The target was a protein-tyrosine-phosphatase from Bacteroidota.

Target sequence: MNVLFVCQGNTCRSPLAEGILKKLYHRSGISGLVDSAGFSPENEGASPNPLAVAVAMEHGIRIEDKRARTFQQEDFTRFDIIYVMDQPVMDQVVAMARSNVAMEKVDFLMNLCNPEQNTAVPDPYNAGAIAYNSVYSLIEKACIQLENKLKHHA

Starting minibinder sequence: GAKERALARARREVREAHRQLEEYRGTSDEFERARLRWNAFSANMRALRALERVHRARPDPQLERIIRAIRRYLASPRFVEDGDEFLREFERLA

The predicted pose of the binder on its target:
């Protein structure tokens, strides 16, 4: 299962999700590509936010080498599912979808925890370390739900 | 029972999807149109999944016809344009 996480900046929420799911893939023996992207061209090549790096490190997850990149049309082909963090990102991803097959791949990350609610993962930017801890916990819960679904595939 | 609940769920979702496409036709903003299109597609997918789960557990000729109609519609390159025709077909079948 190839999974892409998308947030606006690709420096906070989506690098955390990528790191968390890579760890869960490793512990459960799940194969697949895990990556993240964004919609902020000014961030291309940027390292993750230092607070995101810190909260990931507290959980044994290394994301400091991740570099921000822009979501691309070929991502619809490369990944089996694309998780977006919030409505503005959903709008940007689906605006690029050229087929119903591409649209079928896209969902809100938090729908793994709260189906059909389209709940956002809050943007922790400018909100300090407590916000990053909260965001980490939300993303982890969603990634654990995905891990469980993949371990029980029939 | 389970069939009647799935049909009720599917009717709500298909009608909601149709409302999204009606709003789509009155909107010119690129991102709002994309959102409305995804909302409509997603609602029809939820209807399909609810019916497929029940049909898989207990095959039913009516559900099979509805499932085929939804799958054909969701695969169509005319998804947005054919919304009214699909709603009429769905309501005849359900």
């Amino acid at each position: 299962m190839n999974v892409l996480f998308v947030c606006q900046g690709n420096t906070c929420r989506s690098p955390l999700a990528e790191g968390i799911l890579k760890k869960l893939y490793h512990r459960s023996g799940i194969s697949g590509l895990v990556d993240s992207a964004g919609f902020s061209p000014e961030n291309e090549g940027a390292s993750p936010n230092p607070l995101a790096v810190a909260v990931a490190m507290e959980h044994g997850i290394r994301i400091e080498d991740k570099r921000a990149r822009t979501f691309q049309q070929e991502d619809f082909t490369r990944f089996d599912i694309i998780y977006v963090m919030d409505q503005p990102v959903m709008d940007q991803v689906v605006a690029m979808a050229r087929s119903n097959v591409a649209m079928e791949k896209v969902d809100f990350l938090m729908n793994l925890c709260n189906p059909e609610q389209n709940t956002a993962v809050p943007d922790p930017y400018n909100a300090g370390a407590i916000a990053y801890n909260s965001v980490y916990s939300l993303i982890e819960k969603a990634c654990i739900q995905l891990e469980n679904k993949l371990k029980h595939h029939a | 029972g389970a069939k009647e609940r799935a049909l009720a769920r599917a009717r709500r979702e298909v009608r909601e999807a149709h409302r999204q496409l009606e709003e789509y036709r009155g909107t010119s903003d690129e991102f709002e149109r994309a959102r409305l299109r995804w909302n409509a597609f997603s609602a029809n997918m939820r209807a399909l999944r609810a019916l497929e789960r029940v049909h898989r557990a207990r095959p039913d000729p009516q559900l099979e016809r509805i499932i085929r109609a939804i799958r054909r519609y969701l695969a169509s390159p005319r998804f947005v344009e054919d919304g009214d025709e699909f709603l009429r077909e769905f309501e005849r079948l359900a």

Nothing here was measured: every structure and every effect on binding is a computed prediction.

## Variant 1: A34V

A34V enlarged an alanine on the binder's second helix that rested against target V94 and A95. What followed was a large predicted impairment of binding. The variant could not be placed on the target with confidence, probably because a branched side chain needs more room than this spot offers.

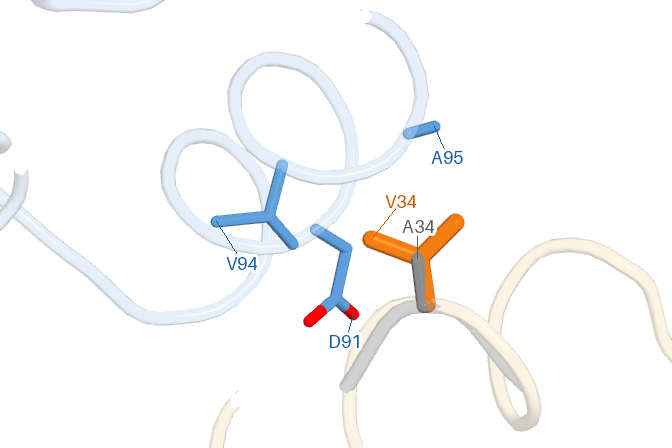
A34V laid onto the earlier pose, with the old side chain gray, the new one orange, and target D91, V94 and A95 blue. The close-ups each come from a single predicted structure, whose polar contacts are dashed; the discussion ignores those that don't recur across predictions.

## Variant 2: R37F and F41W

Binder R37 hydrogen-bonded to the target backbone at V94 and A97 and touched M103, while F41, a turn along helix 2, lay against target N100, M103 and E104. Following R37F and F41W, the binder was predicted to bind far more weakly. No reliable pose emerged. Lost hydrogen bonds or added bulk could be responsible, but the changes were not tested separately.

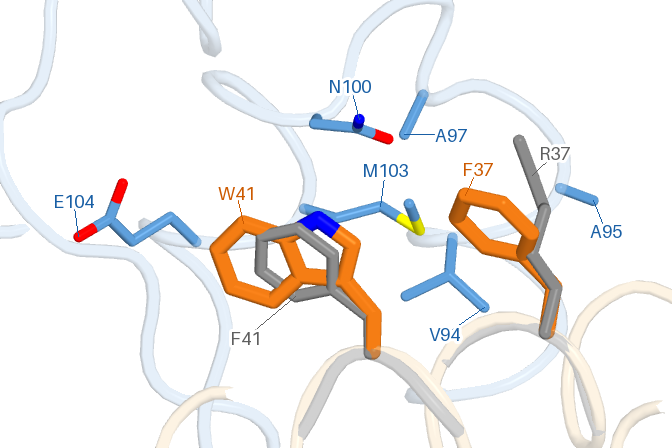
R37F and F41W laid onto the earlier pose, beside target V94, A95, A97, N100, M103 and E104.

## Variant 3: R49K

Binder R49, on helix 2, had no consistent contact with the target. When R49K was introduced, predicted binding held steady, and the baseline was kept. Lysine found no partner either, as might be expected of a similar side chain outside the interface. Elsewhere, binder R37 lost its hydrogen bond to target A97.

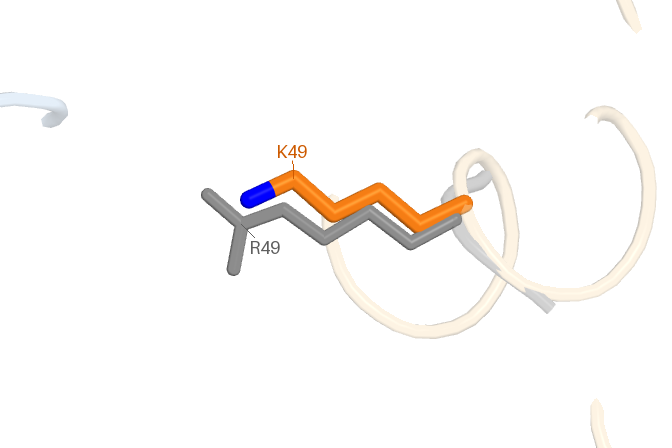
R49K, with no target residue near enough to draw.

## Variant 4: W38Y

W38Y replaced a helix 2 tryptophan that nestled against target M90, V94 and F108 and hydrogen-bonded to the backbone of V106. The computed verdict was neutral for binding, so tryptophan stayed. Tyrosine kept these interactions, except that it touched target M103 in place of F108. An aromatic ring bearing a hydrogen-bond donor seemed to serve in either form.

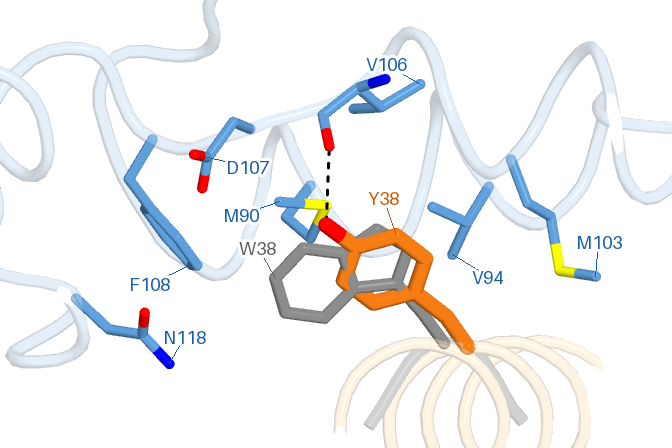
W38Y among target M90, V94, M103, V106, D107, F108 and N118.

## Variant 5: W38Q and F41L

The binder was changed by W38Q and F41L, removing the rings that covered target M90, V94, M103 and their neighbours. Severe impairment of predicted binding followed. The binder's placement became uncertain, suggesting that this largely hydrophobic patch needs broad cover, though neither change alone could be blamed.

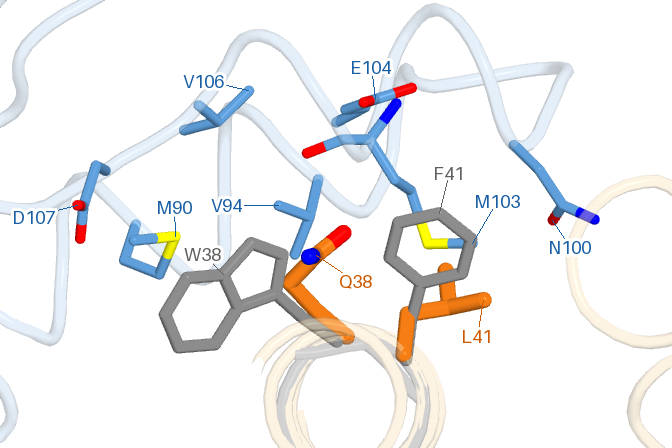
W38Q and F41L laid onto the earlier pose, with target M90, V94, N100, M103, E104, V106 and D107.

## Variant 6: L74D

L74, on binder helix 3, hydrogen-bonded through its backbone to target N100. Following L74D, modelled binding was much weaker, with no dependable pose. Aspartate offers the same backbone atoms, so the likelier problem was a charge disturbing the local packing that leucine supported.

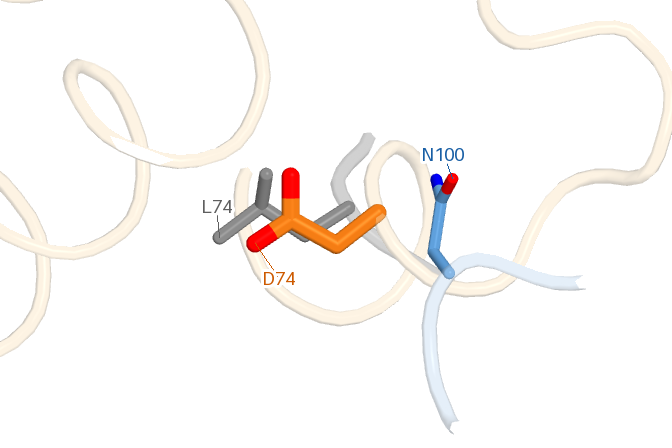
L74D near target N100.

## Variant 7: M45H

Binder M45, on helix 2, leaned against target E104. With M45H in place, predicted binding stayed about level, and the starting design remained the baseline. Histidine touched the same glutamate and apparently added nothing to what methionine did.

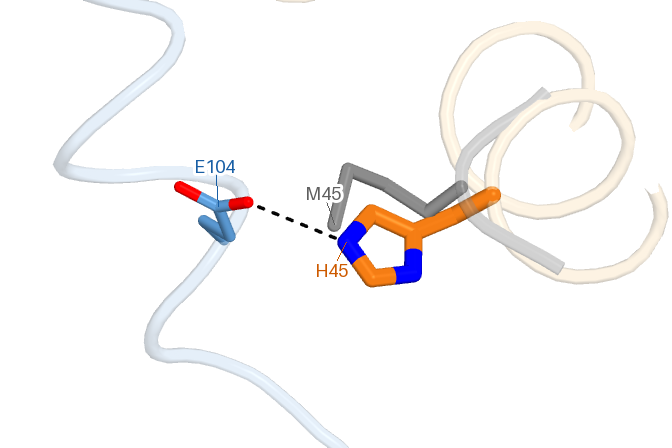
M45H beside target E104.

## Variant 8: M45R

M45R put arginine in place of that same methionine next to target E104. The predicted verdict was stabilizing for binding, and this variant became the baseline. Arginine kept the contact and added a hydrogen bond to the E104 backbone. Its reach probably allowed a bond that histidine had not made, and its positive charge may also have suited the acidic neighbour.

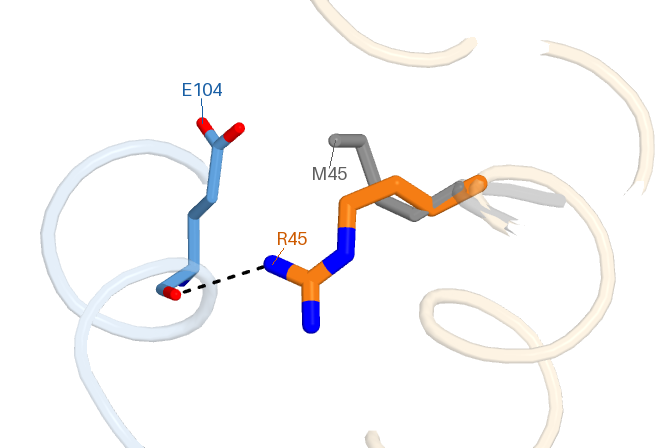
M45R beside target E104.

## Variant 9: L74F

L74F placed a ring at the helix 3 position whose backbone bonded to target N100. The result was impaired binding in the prediction, so leucine stayed. The bond survived and binder F79 gained contact with N100, so the contacts did not explain the decline. With aspartate also disfavored, both leucine's shape and its hydrophobicity may matter.

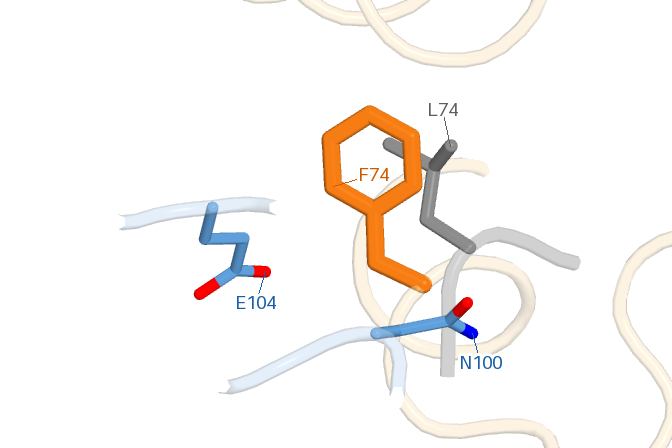
L74F with target N100 and E104.

## Variant 10: R46V

Binder R46, on helix 2, lay against target E116. After R46V, the binder was expected to hold the target far more weakly, and the change was dropped. Valine still touched E116, but binder W38 lost its hydrogen bond to target V106. Removing a positive charge beside a glutamate may have cost attraction and shifted the helix.

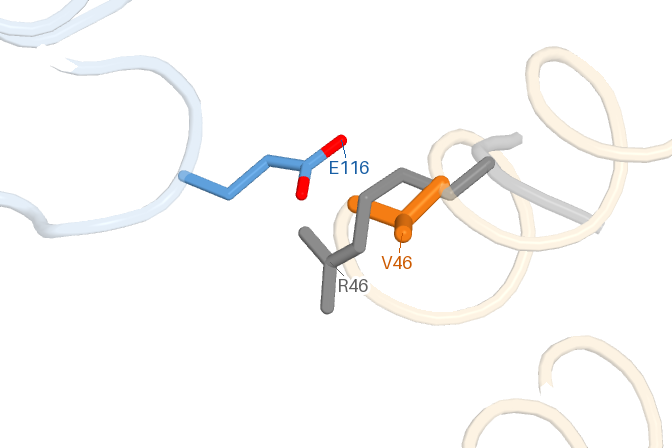
R46V beside target E116.

## Variant 11: E30R and F31Y

Early in binder helix 2, E30 only grazed target A95, while F31 covered target D91, Q92 and A95. When E30R and F31Y entered the baseline together, predicted binding improved, and both were carried forward. R30 settled against A95, and Y31 kept phenylalanine's partners. The closer contact may have helped, but this variant alone could not apportion the credit.

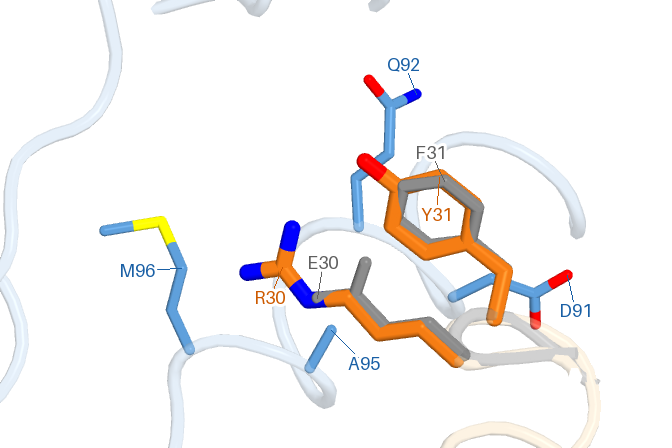
E30R and F31Y with target D91, Q92, A95 and M96.

## Variant 12: Y31F

Y31F removed the hydroxyl from the binder ring lying on target D91, Q92 and A95, leaving R30 in place. The change was computed to be strongly destabilizing for binding, so tyrosine was retained. Phenylalanine touched the same residues, but binder R30 came away from A95. The hydroxyl therefore seemed important alongside R30, perhaps for seating this end of the helix, although it showed no hydrogen bond to the target.

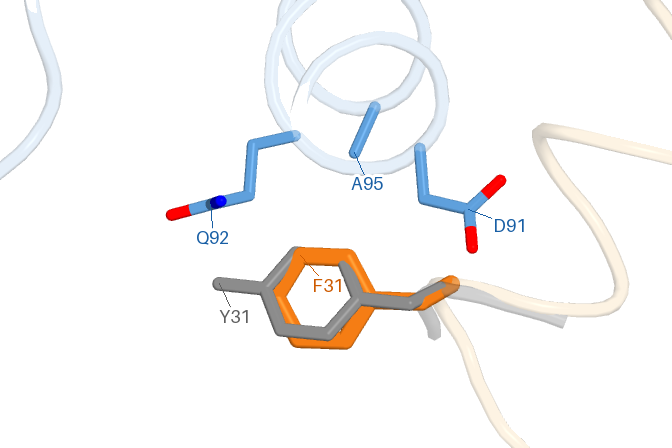
Y31F against target D91, Q92 and A95.

## Variant 13: P77W

The binder was changed by P77W, at a loop proline that just brushed target N100. No net effect on predicted binding followed, and proline stayed. Tryptophan spread across target A97, R98, S99, N100 and M103, and binder F79 reached N100. However, binder R30 left target A95, R35 lost its salt bridge to target D91, and R37 lost its hydrogen bond to target V94. These losses plausibly cancelled the gains.

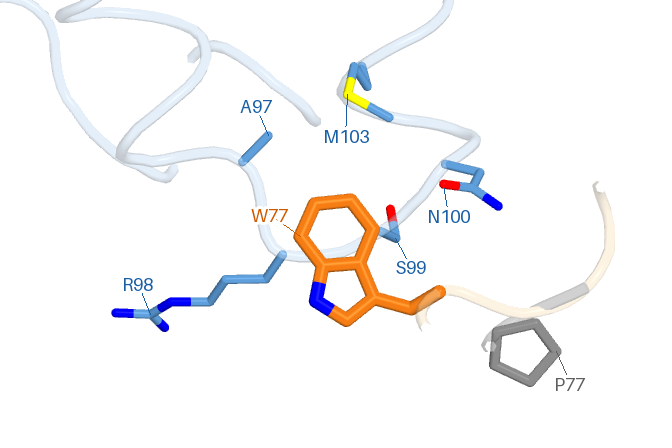
P77W with target A97, R98, S99, N100 and M103.

## Variant 14: R37K

Binder R37, on helix 2, bonded to the target backbone at V94 and A97 and rested on M103. Following R37K, the binder was predicted to bind about as strongly as before, and arginine was kept. Lysine held only the M103 contact, while binder A34 gained one with target D91. The hydrogen bonds were apparently dispensable, or their loss was offset.

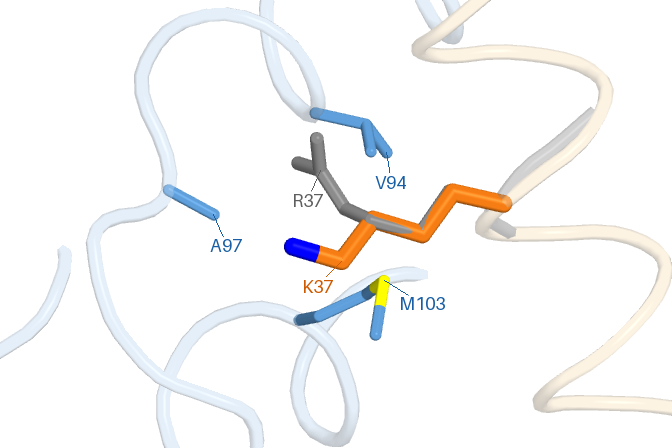
R37K with target V94, A97 and M103.

## Variant 15: E13L

E13, on binder helix 1, held its negative charge close to that of target E116. When E13L was introduced, modelled binding improved, and the change was adopted. Leucine made no lasting target contact, though binder A34 gained one with target D91. Relief of charge repulsion was the likely reason: a change can help without forming a contact of its own.

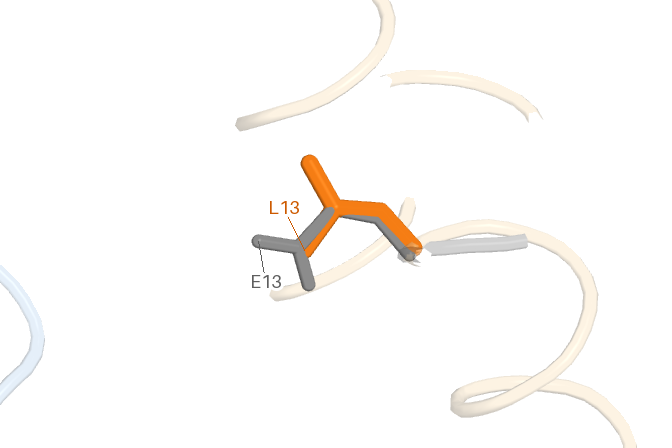
E13L, with no target residue close enough to show.

## The final design and its lessons

The best design carried E13L, E30R, F31Y and M45R, and its predicted binding was far better than the starting design's, with a confidently modelled interface.

Final sequence: GAKERALARARRLVREAHRQLEEYRGTSDRYERARLRWNAFSANRRALRALERVHRARPDPQLERIIRAIRRYLASPRFVEDGDEFLREFERLA

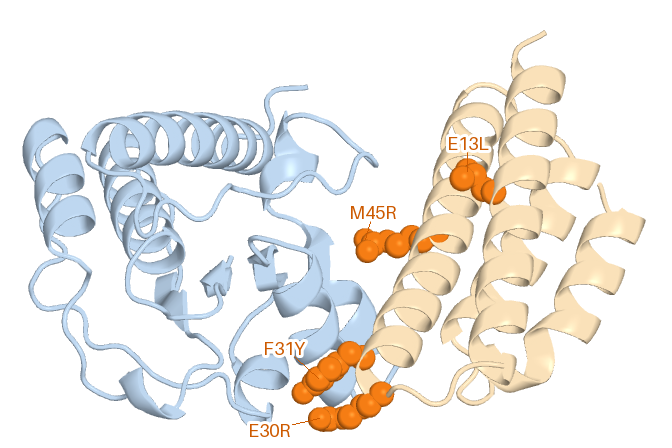
The final complex, with the target pale blue, the binder pale orange, and the side chains changed by E13L, E30R, F31Y and M45R as orange spheres.

The predictions favor an interface carried by binder helix 2. Against the target helix bearing D91, V94 and A95, they favor a small alanine at 34 and tyrosine at 31, accompanied by R30. Over the patch around target M90, V94 and M103, they favor an aromatic hydrogen-bond donor at 38, either tryptophan or tyrosine, beside F41 and a long positive side chain at 37.

Near the target's glutamates, they favor arginine at 45 for E104, and arginine at 46 with an uncharged residue at 13 for E116, which formed salt bridges with binder R9 and R46 in the final model. On helix 3, they favor leucine at 74, whose backbone joined that of loop residue S76 in holding target N100.

In the binder, they argue against valine at 34 or 46, aspartate or phenylalanine at 74, phenylalanine at 31 alongside R30, and the pairs R37F with F41W and W38Q with F41L. Extra contact at the loop brought no predicted gain when interactions along helix 2 were lost with it.